# Working through a nanobody interface with ribonuclease P protein component 4

The target is ribonuclease P protein component 4 from an unclassified Candidatus Micrarchaeota archaeon, possibly a single domain of it. The binder is a 113-residue nanobody, and the starting design has no reliably modelled position on the target. All structures and outcomes here come from computation, not from experiment.

Target sequence: MQKRRDSKITIVVRERVEILLSEAHKIAKSNLVRAKRYIKLARRLAEKYRVRFTRVQKMHFCKKCNTPFVPGHNVKIGFDLRAHQIIYECKNCRAVIKFPYKKRKLHKQ

Starting design: DVQLQASGGGSVQAGGSLRLSCVASQNLGAINPMGWYRQVPGSQRERVALIVGDGKAYAGSVEGRFTISRDNAKNSIYLQMNNLKPEDSAVYYCRAETFRPYWGQGTQVTVSS

The predicted pose of the binder on its target:
């Protein structure tokens, strides 16, 4: 696999993706239609330029319906302690999304 | 950027209680994972408690003794530590994970026998 460096375009795309995610979260309760459009745009932009979302960025929206997650409003969050997962259930489309967490992070920091 | 201010550490006798506070400089929202970590000299930092939305998880060594909570109006999380033991002595750090991880400055907890 060829080692690659970020281009100026990739850096700009990452910045724009971050702005779109942030703006979507700000209006998720007041204008869901526009909030979903921002998420959809961020995902299209990232796909076009092959920019990966971070784990934390993925936690901010439903990958199935583009709803920006707002706890207590449109997502149910819990833990599956046996499986070591955080469980997000989107109340808009009922998708269940799982994010692993490590039982203990003894070697990072 | 986000700044986290941890406070509430101190010295107590075994069996005592302390309440740690962590205040964020801006509203982080409950969707973002937040938690408390601790570091004992000579060891790596370990997760003590995690909160995401209304979900909570604890390290086995503190379960039943420590309680994590969140006050979104004050941009704060807390760690109520009861029945403290000498092995709980450590520097405690709060952490928020938004688009990137943010760490507070540590607060020392010292538990005497």

Numbering is sequential along each chain, without an antibody scheme. Every change is in the binder, and each candidate is built on the running best and compared with it.

## 1. K56L

What happens when leucine replaces lysine in CDR2?

Prediction: The effect of K56L is about neutral. Trading a positive charge for a hydrophobic side chain leaves the binder's placement as uncertain as before, so the starting design remains the running best.

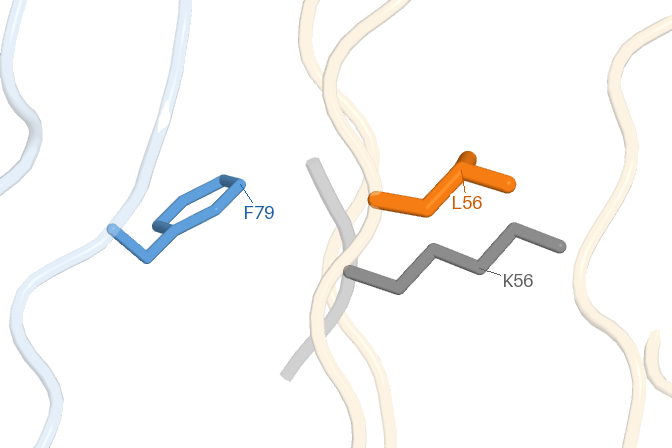
K56L near target F79, with the old side chain gray, the new one orange and target residues blue. Here and below, any dashes link polar atoms that lie close in one sampled model; only those that persist from model to model count as bonds in the text.

## 2. I31Y/L50I

How does an aromatic ring in CDR1 fare alongside a leucine-to-isoleucine swap in CDR2?

Prediction: I31Y/L50I comes out behind and is dropped. Neither design settles on the target, so there are no dependable contacts to explain the difference.

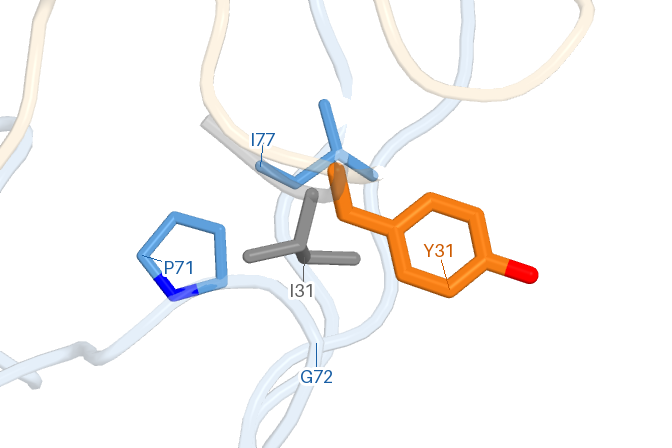
I31Y with target P71, G72 and I77, the old binder laid onto the new pose.

## 3. L50V/D54F/G55D/K56S

What follows from reworking CDR2 with a smaller hydrophobe, a new ring, a relocated acid and serine for lysine?

Prediction: The effect of L50V/D54F/G55D/K56S is negative. The pose is still unresolved, and no single change can be blamed. The starting design stays.

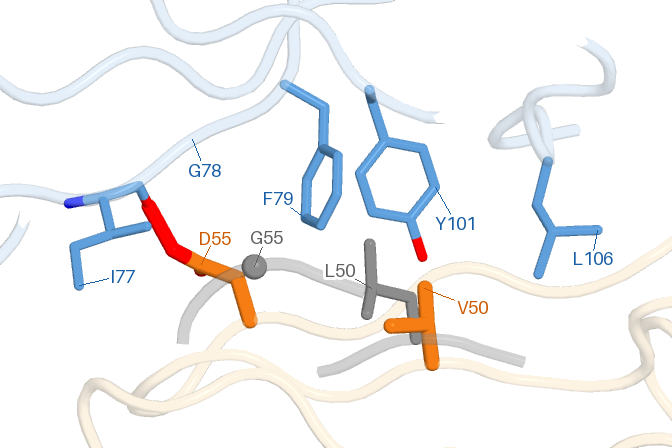
G55D and L50V with target I77, G78, F79, Y101 and L106.

## 4. G55A/F99Y

What do an added methyl group in CDR2 and an added hydroxyl in CDR3 do?

Prediction: G55A/F99Y comes out far ahead and becomes the running best. The binder now has a well-defined pose, in which A55 rests against I77 and F79 on a target strand, while Y99 only grazes target T54.

Alanine plausibly suits that hydrophobic surface, and it also restricts a backbone that glycine leaves flexible. Because the changes arrive together, neither can take the credit alone.

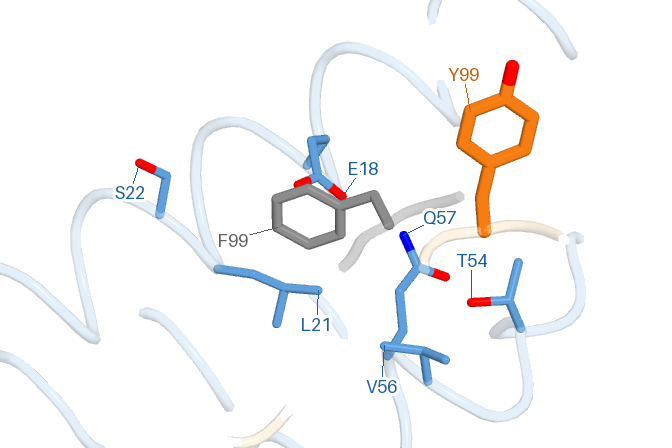
F99Y with target E18, L21, S22, T54, V56 and Q57.

## 5. G29D

What happens when a CDR1 glycine becomes an acid?

Prediction: G29D has a positive effect and is carried forward. Glycine has no lasting contact with the target, whereas aspartate forms a hydrogen bond to target H25. A carboxylate is a good acceptor for a histidine NH, so this new polar link is a likely source of the gain.

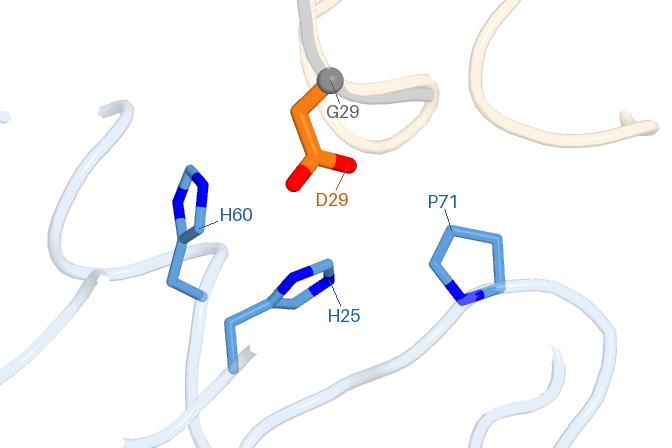
G29D with target H25, H60 and P71.

## 6. I31W

How does tryptophan compare with isoleucine at this CDR1 position?

Prediction: I31W falls far behind and is discarded. Binder I31 nestles against target H60, P71 and Y88, and its backbone hydrogen-bonds to Y88. With tryptophan, the binder can no longer be placed reliably. The double ring may be too bulky for a site where a target helix, loop and strand meet.

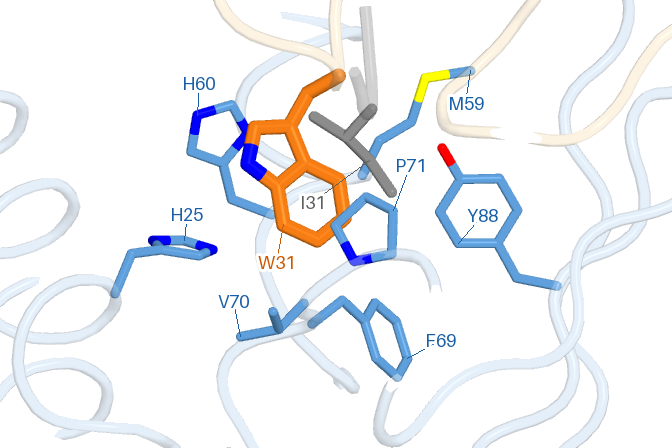
I31W with target H25, M59, H60, F69, V70, P71 and Y88.

## 7. K56F/Y99H

What comes of phenylalanine in CDR2 together with histidine in CDR3?

Prediction: The effect of K56F/Y99H is strongly negative, and the running best is unchanged. Before and after, binder position 56 just brushes target F79, and position 99 just brushes target T54. Binder I31 even gains contact with target F69. These contacts do not account for the loss.

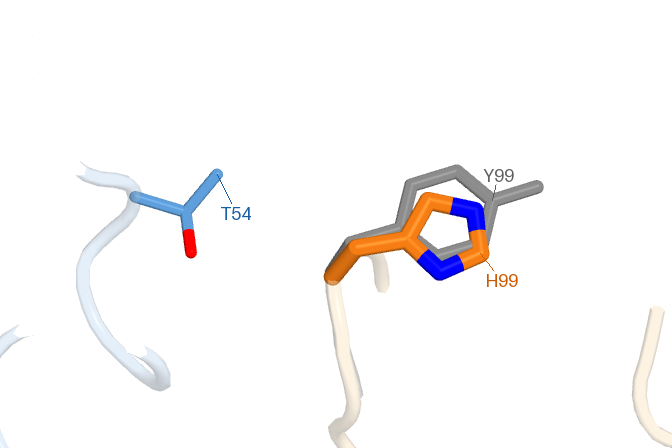
Y99H with target T54.

## 8. A30I/P33Q

What if CDR1 takes a larger hydrophobe at position 30 and a polar amide at position 33?

Prediction: A30I/P33Q comes out well behind and is set aside. In the running best, A30 lies against target P71, and P33 against target M59 and I86. The candidate has no settled pose. Glutamine may be poorly suited to those nonpolar neighbors, but the branched isoleucine could also be responsible.

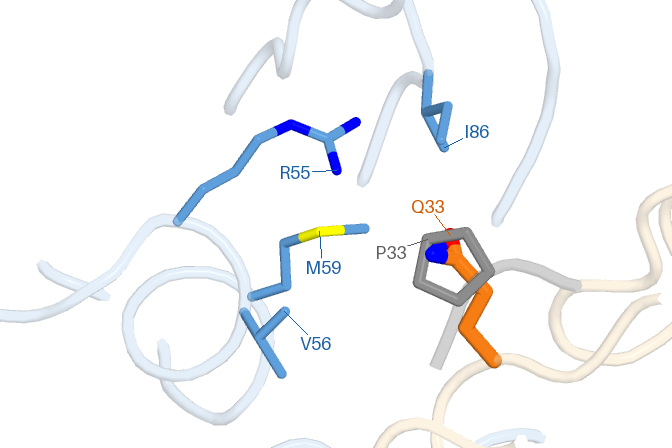
P33Q with target R55, V56, M59 and I86.

## 9. I31T/Y99F

How does threonine in CDR1 fare when position 99 returns to phenylalanine?

Prediction: I31T/Y99F has a large negative effect and is not kept. The pose becomes uncertain, leaving no dependable counterpart to the contacts of I31 with target H60, P71 and Y88, or to the light touch of Y99 on target T54. This candidate alone cannot separate the two changes.

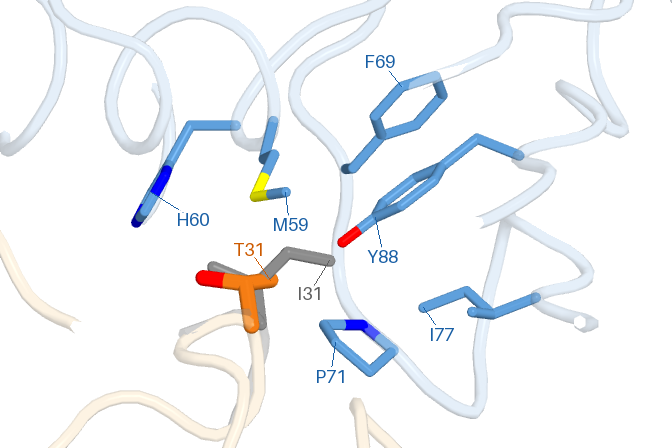
I31T with target M59, H60, F69, P71, I77 and Y88.

## 10. I31E

What does a negative charge do at position 31?

Prediction: I31E lands far behind, so isoleucine stays. The binder again loses its defined placement. Although target H60 and Y88 offer polar groups, the site that isoleucine fills is lined with rings, and shielding a carboxylate from water there is probably costly.

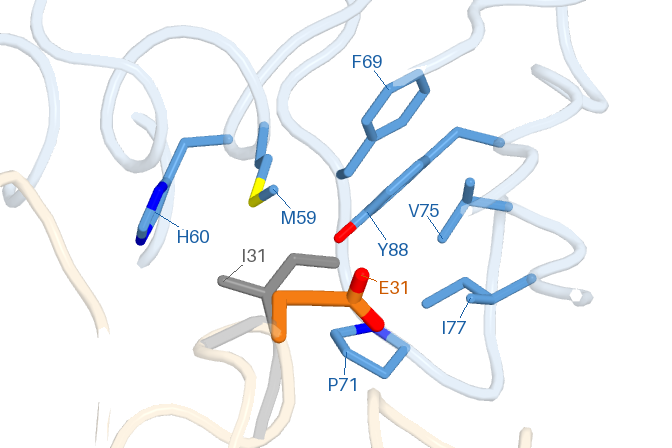
I31E with target M59, H60, F69, P71, V75, I77 and Y88, the variant laid onto the earlier design's pose.

## 11. I31T

What does threonine do on its own?

Prediction: The effect of I31T is strongly negative, and the change is dropped. The binder shifts on the target. T31 still touches target H60 and P71 and adds a hydrogen bond to H60, but both the packing against Y88 and the backbone hydrogen bond to it disappear. A polar bond seems not to compensate for underfilling this site.

A pose does survive here, unlike in candidate 9, which suggests that Y99 contributes something despite its scant contact.

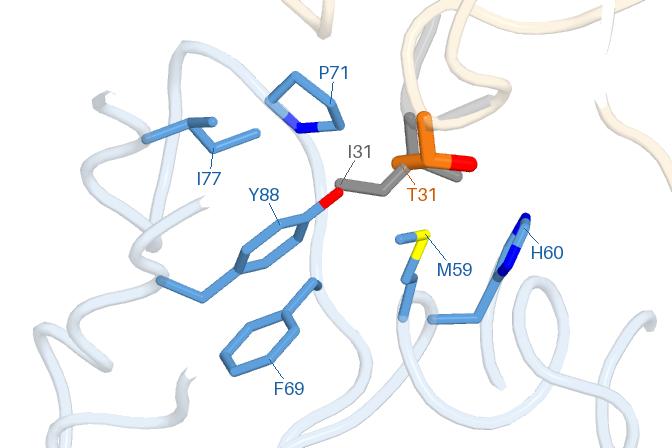
I31T with target M59, H60, F69, P71, I77 and Y88.

## 12. P33V

How does valine compare with proline in CDR1?

Prediction: P33V comes out a long way behind, so proline stays. Where P33 sits snugly against target M59 and I86, valine hardly reaches them. The pose moves, binder I31 loses its backbone hydrogen bond to target Y88, and binder V52 parts from target I86.

Being hydrophobic is apparently not enough here. Valine may give up proline's backbone restraint without offering enough reach in return.

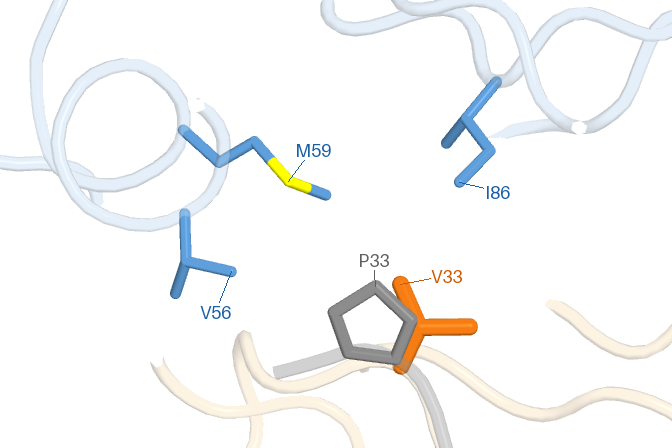
P33V with target V56, M59 and I86.

## 13. I31H

What happens with an imidazole ring at position 31?

Prediction: I31H comes out ahead and is the new running best. Histidine keeps the packing against target H60, P71 and Y88 and extends it to M59 and F69. It hydrogen-bonds to Y88 and to the backbone of M59 and F69. Elsewhere, binder D29 now bonds to target H60, binder V52 meets target Y88, and binder A55 meets target G78.

The likely explanation combines size and polarity. Histidine fills more space than threonine, is more compact than tryptophan or tyrosine and, unlike glutamate, can form hydrogen bonds while uncharged.

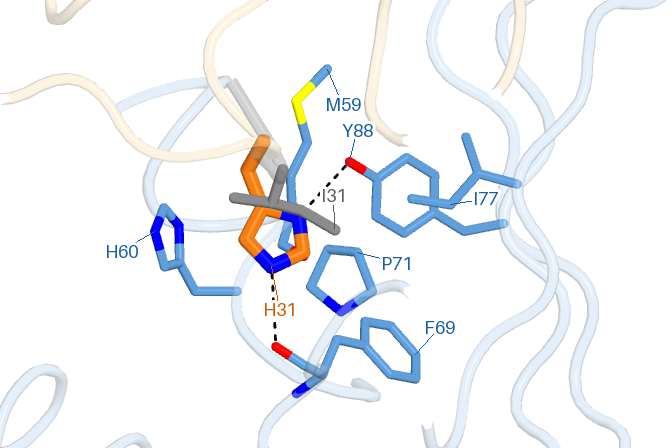
I31H with target M59, H60, F69, P71, I77 and Y88.

## 14. D29N/L50F/A55D/Y58R

What results from neutralizing position 29 while adding a ring, an acid and a base to CDR2?

Prediction: D29N/L50F/A55D/Y58R has a large negative effect and is discarded, with no reliable pose remaining. In the running best, D29 bonds to target H60, L50 lies against target F79 and Y101, and A55 covers target I77, G78 and F79. Y58 has no consistent partner.

Aspartate facing that nonpolar strand is one suspect, and candidate 3 also carries it, but it is never tested alone.

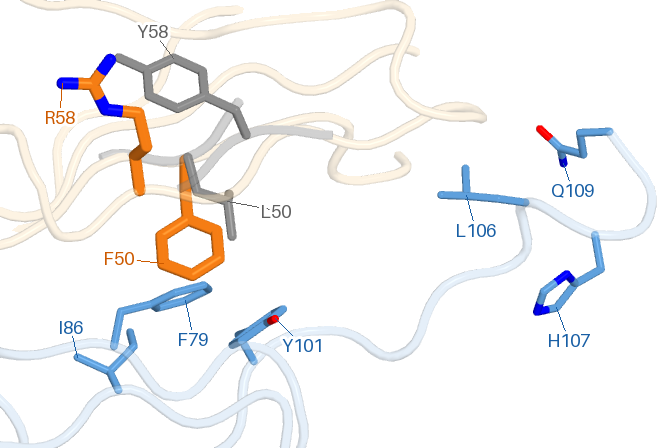
L50F and Y58R with target F79, I86, Y101, L106, H107 and Q109.

## 15. P33L/P101V

What happens when prolines in CDR1 and CDR3 give way to leucine and valine?

Prediction: P33L/P101V comes out about level, so the running best stays. Binder position 33 leaves target M59 for F79, I86 and Y101, while binder position 101, previously unengaged, meets target K102.

As the pose shifts, binder D29 gains packing against target V56 and H60, and binder R47 moves from target Y101 to L81. Binder A30 and A55 lose target P71 and G78, respectively. The gains and losses may simply cancel.

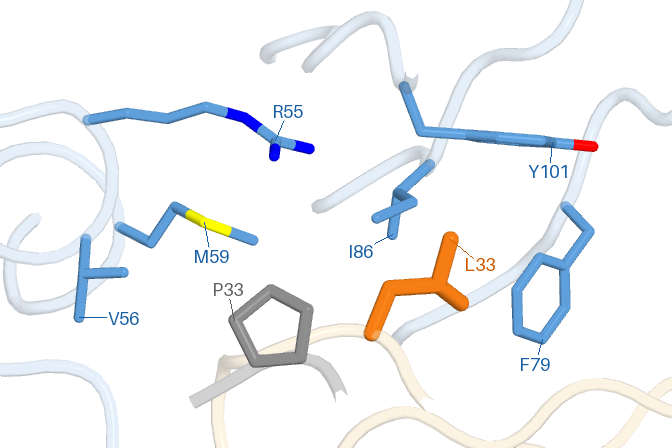
P33L with target R55, V56, M59, F79, I86 and Y101.

## 16. A30L/N32I/P33L/D54W

How do three aliphatic changes in CDR1 fare with tryptophan in CDR2?

Prediction: The effect of A30L/N32I/P33L/D54W is positive, and all four changes are kept. L30 preserves the contact with target P71. I32 sits against target V56, which asparagine only skims, and L33 again trades target M59 for F79, I86 and Y101. W54 lightly touches target P71 and G72, where aspartate has no regular contact.

In the shifted pose, binder R95 hydrogen-bonds to the backbone of target K102, and the backbone of binder E97 bonds to target R55. Binder R47 moves from target Y101 to L81, and binder A55 loses target G78 and F79. Fuller hydrophobic coverage by CDR1 may explain the gain, though no change is isolated.

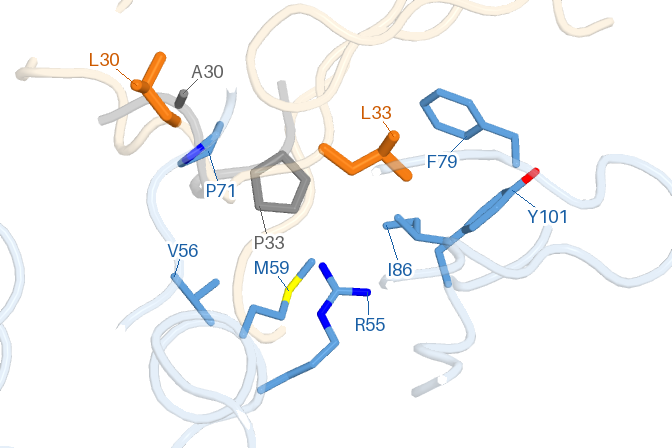
P33L and A30L with target R55, V56, M59, P71, F79, I86 and Y101.

## The resulting design

Candidate 16 is the overall best. It carries G29D/A30L/I31H/N32I/P33L/D54W/G55A/F99Y, has a confidently modelled interface and comes out far ahead of the start in the prediction.

Final sequence: DVQLQASGGGSVQAGGSLRLSCVASQNLDLHILMGWYRQVPGSQRERVALIVGWAKAYAGSVEGRFTISRDNAKNSIYLQMNNLKPEDSAVYYCRAETYRPYWGQGTQVTVSS

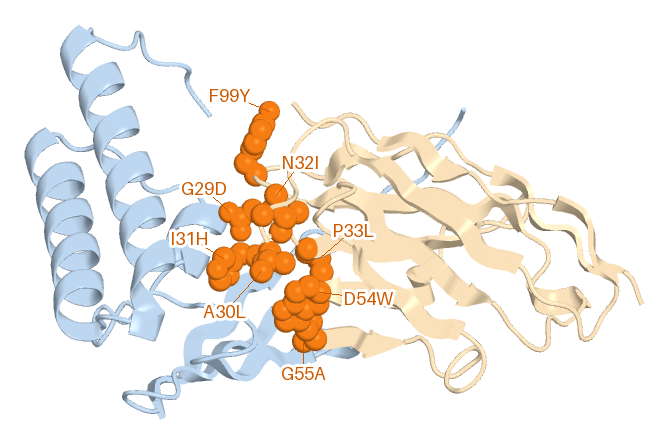
The whole final complex, with the target pale blue, the binder pale orange and side chains that differ from the start as orange spheres.

## What this target wants from a binder

The predictions favor a compact ring with hydrogen-bonding ability at binder position 31, where histidine fits among target M59, H60, F69, P71 and Y88. They also favor aspartate at 29, which pairs with target H60. As a group, the aliphatic L30, I32 and L33 suit the surface around target P71, V56, F79, I86 and Y101.

In CDR2, the modelled interface uses nonpolar L50, V52, A55 and A57 to cover target I77, F79, L81, I86 and Y88. Alanine at 55 is favored together with tyrosine at 99, although the tyrosine's role is unexplained.

The basic parts of the target meet mostly polar partners, at positions that are never varied here. Binder E97 forms a salt bridge with target R55, which also bonds to the backbone of E97 and T98, while binder R95 and E97 bond to the backbone of target K102. Framework Y37, Q44 and R45 surround target R104.

The predictions argue against tryptophan, glutamate or threonine at binder position 31, and against valine at 33. With less certainty, since these changes come only in combinations, they also disfavor tyrosine at 31, glutamine at 33, aspartate at 55 and replacing Y99.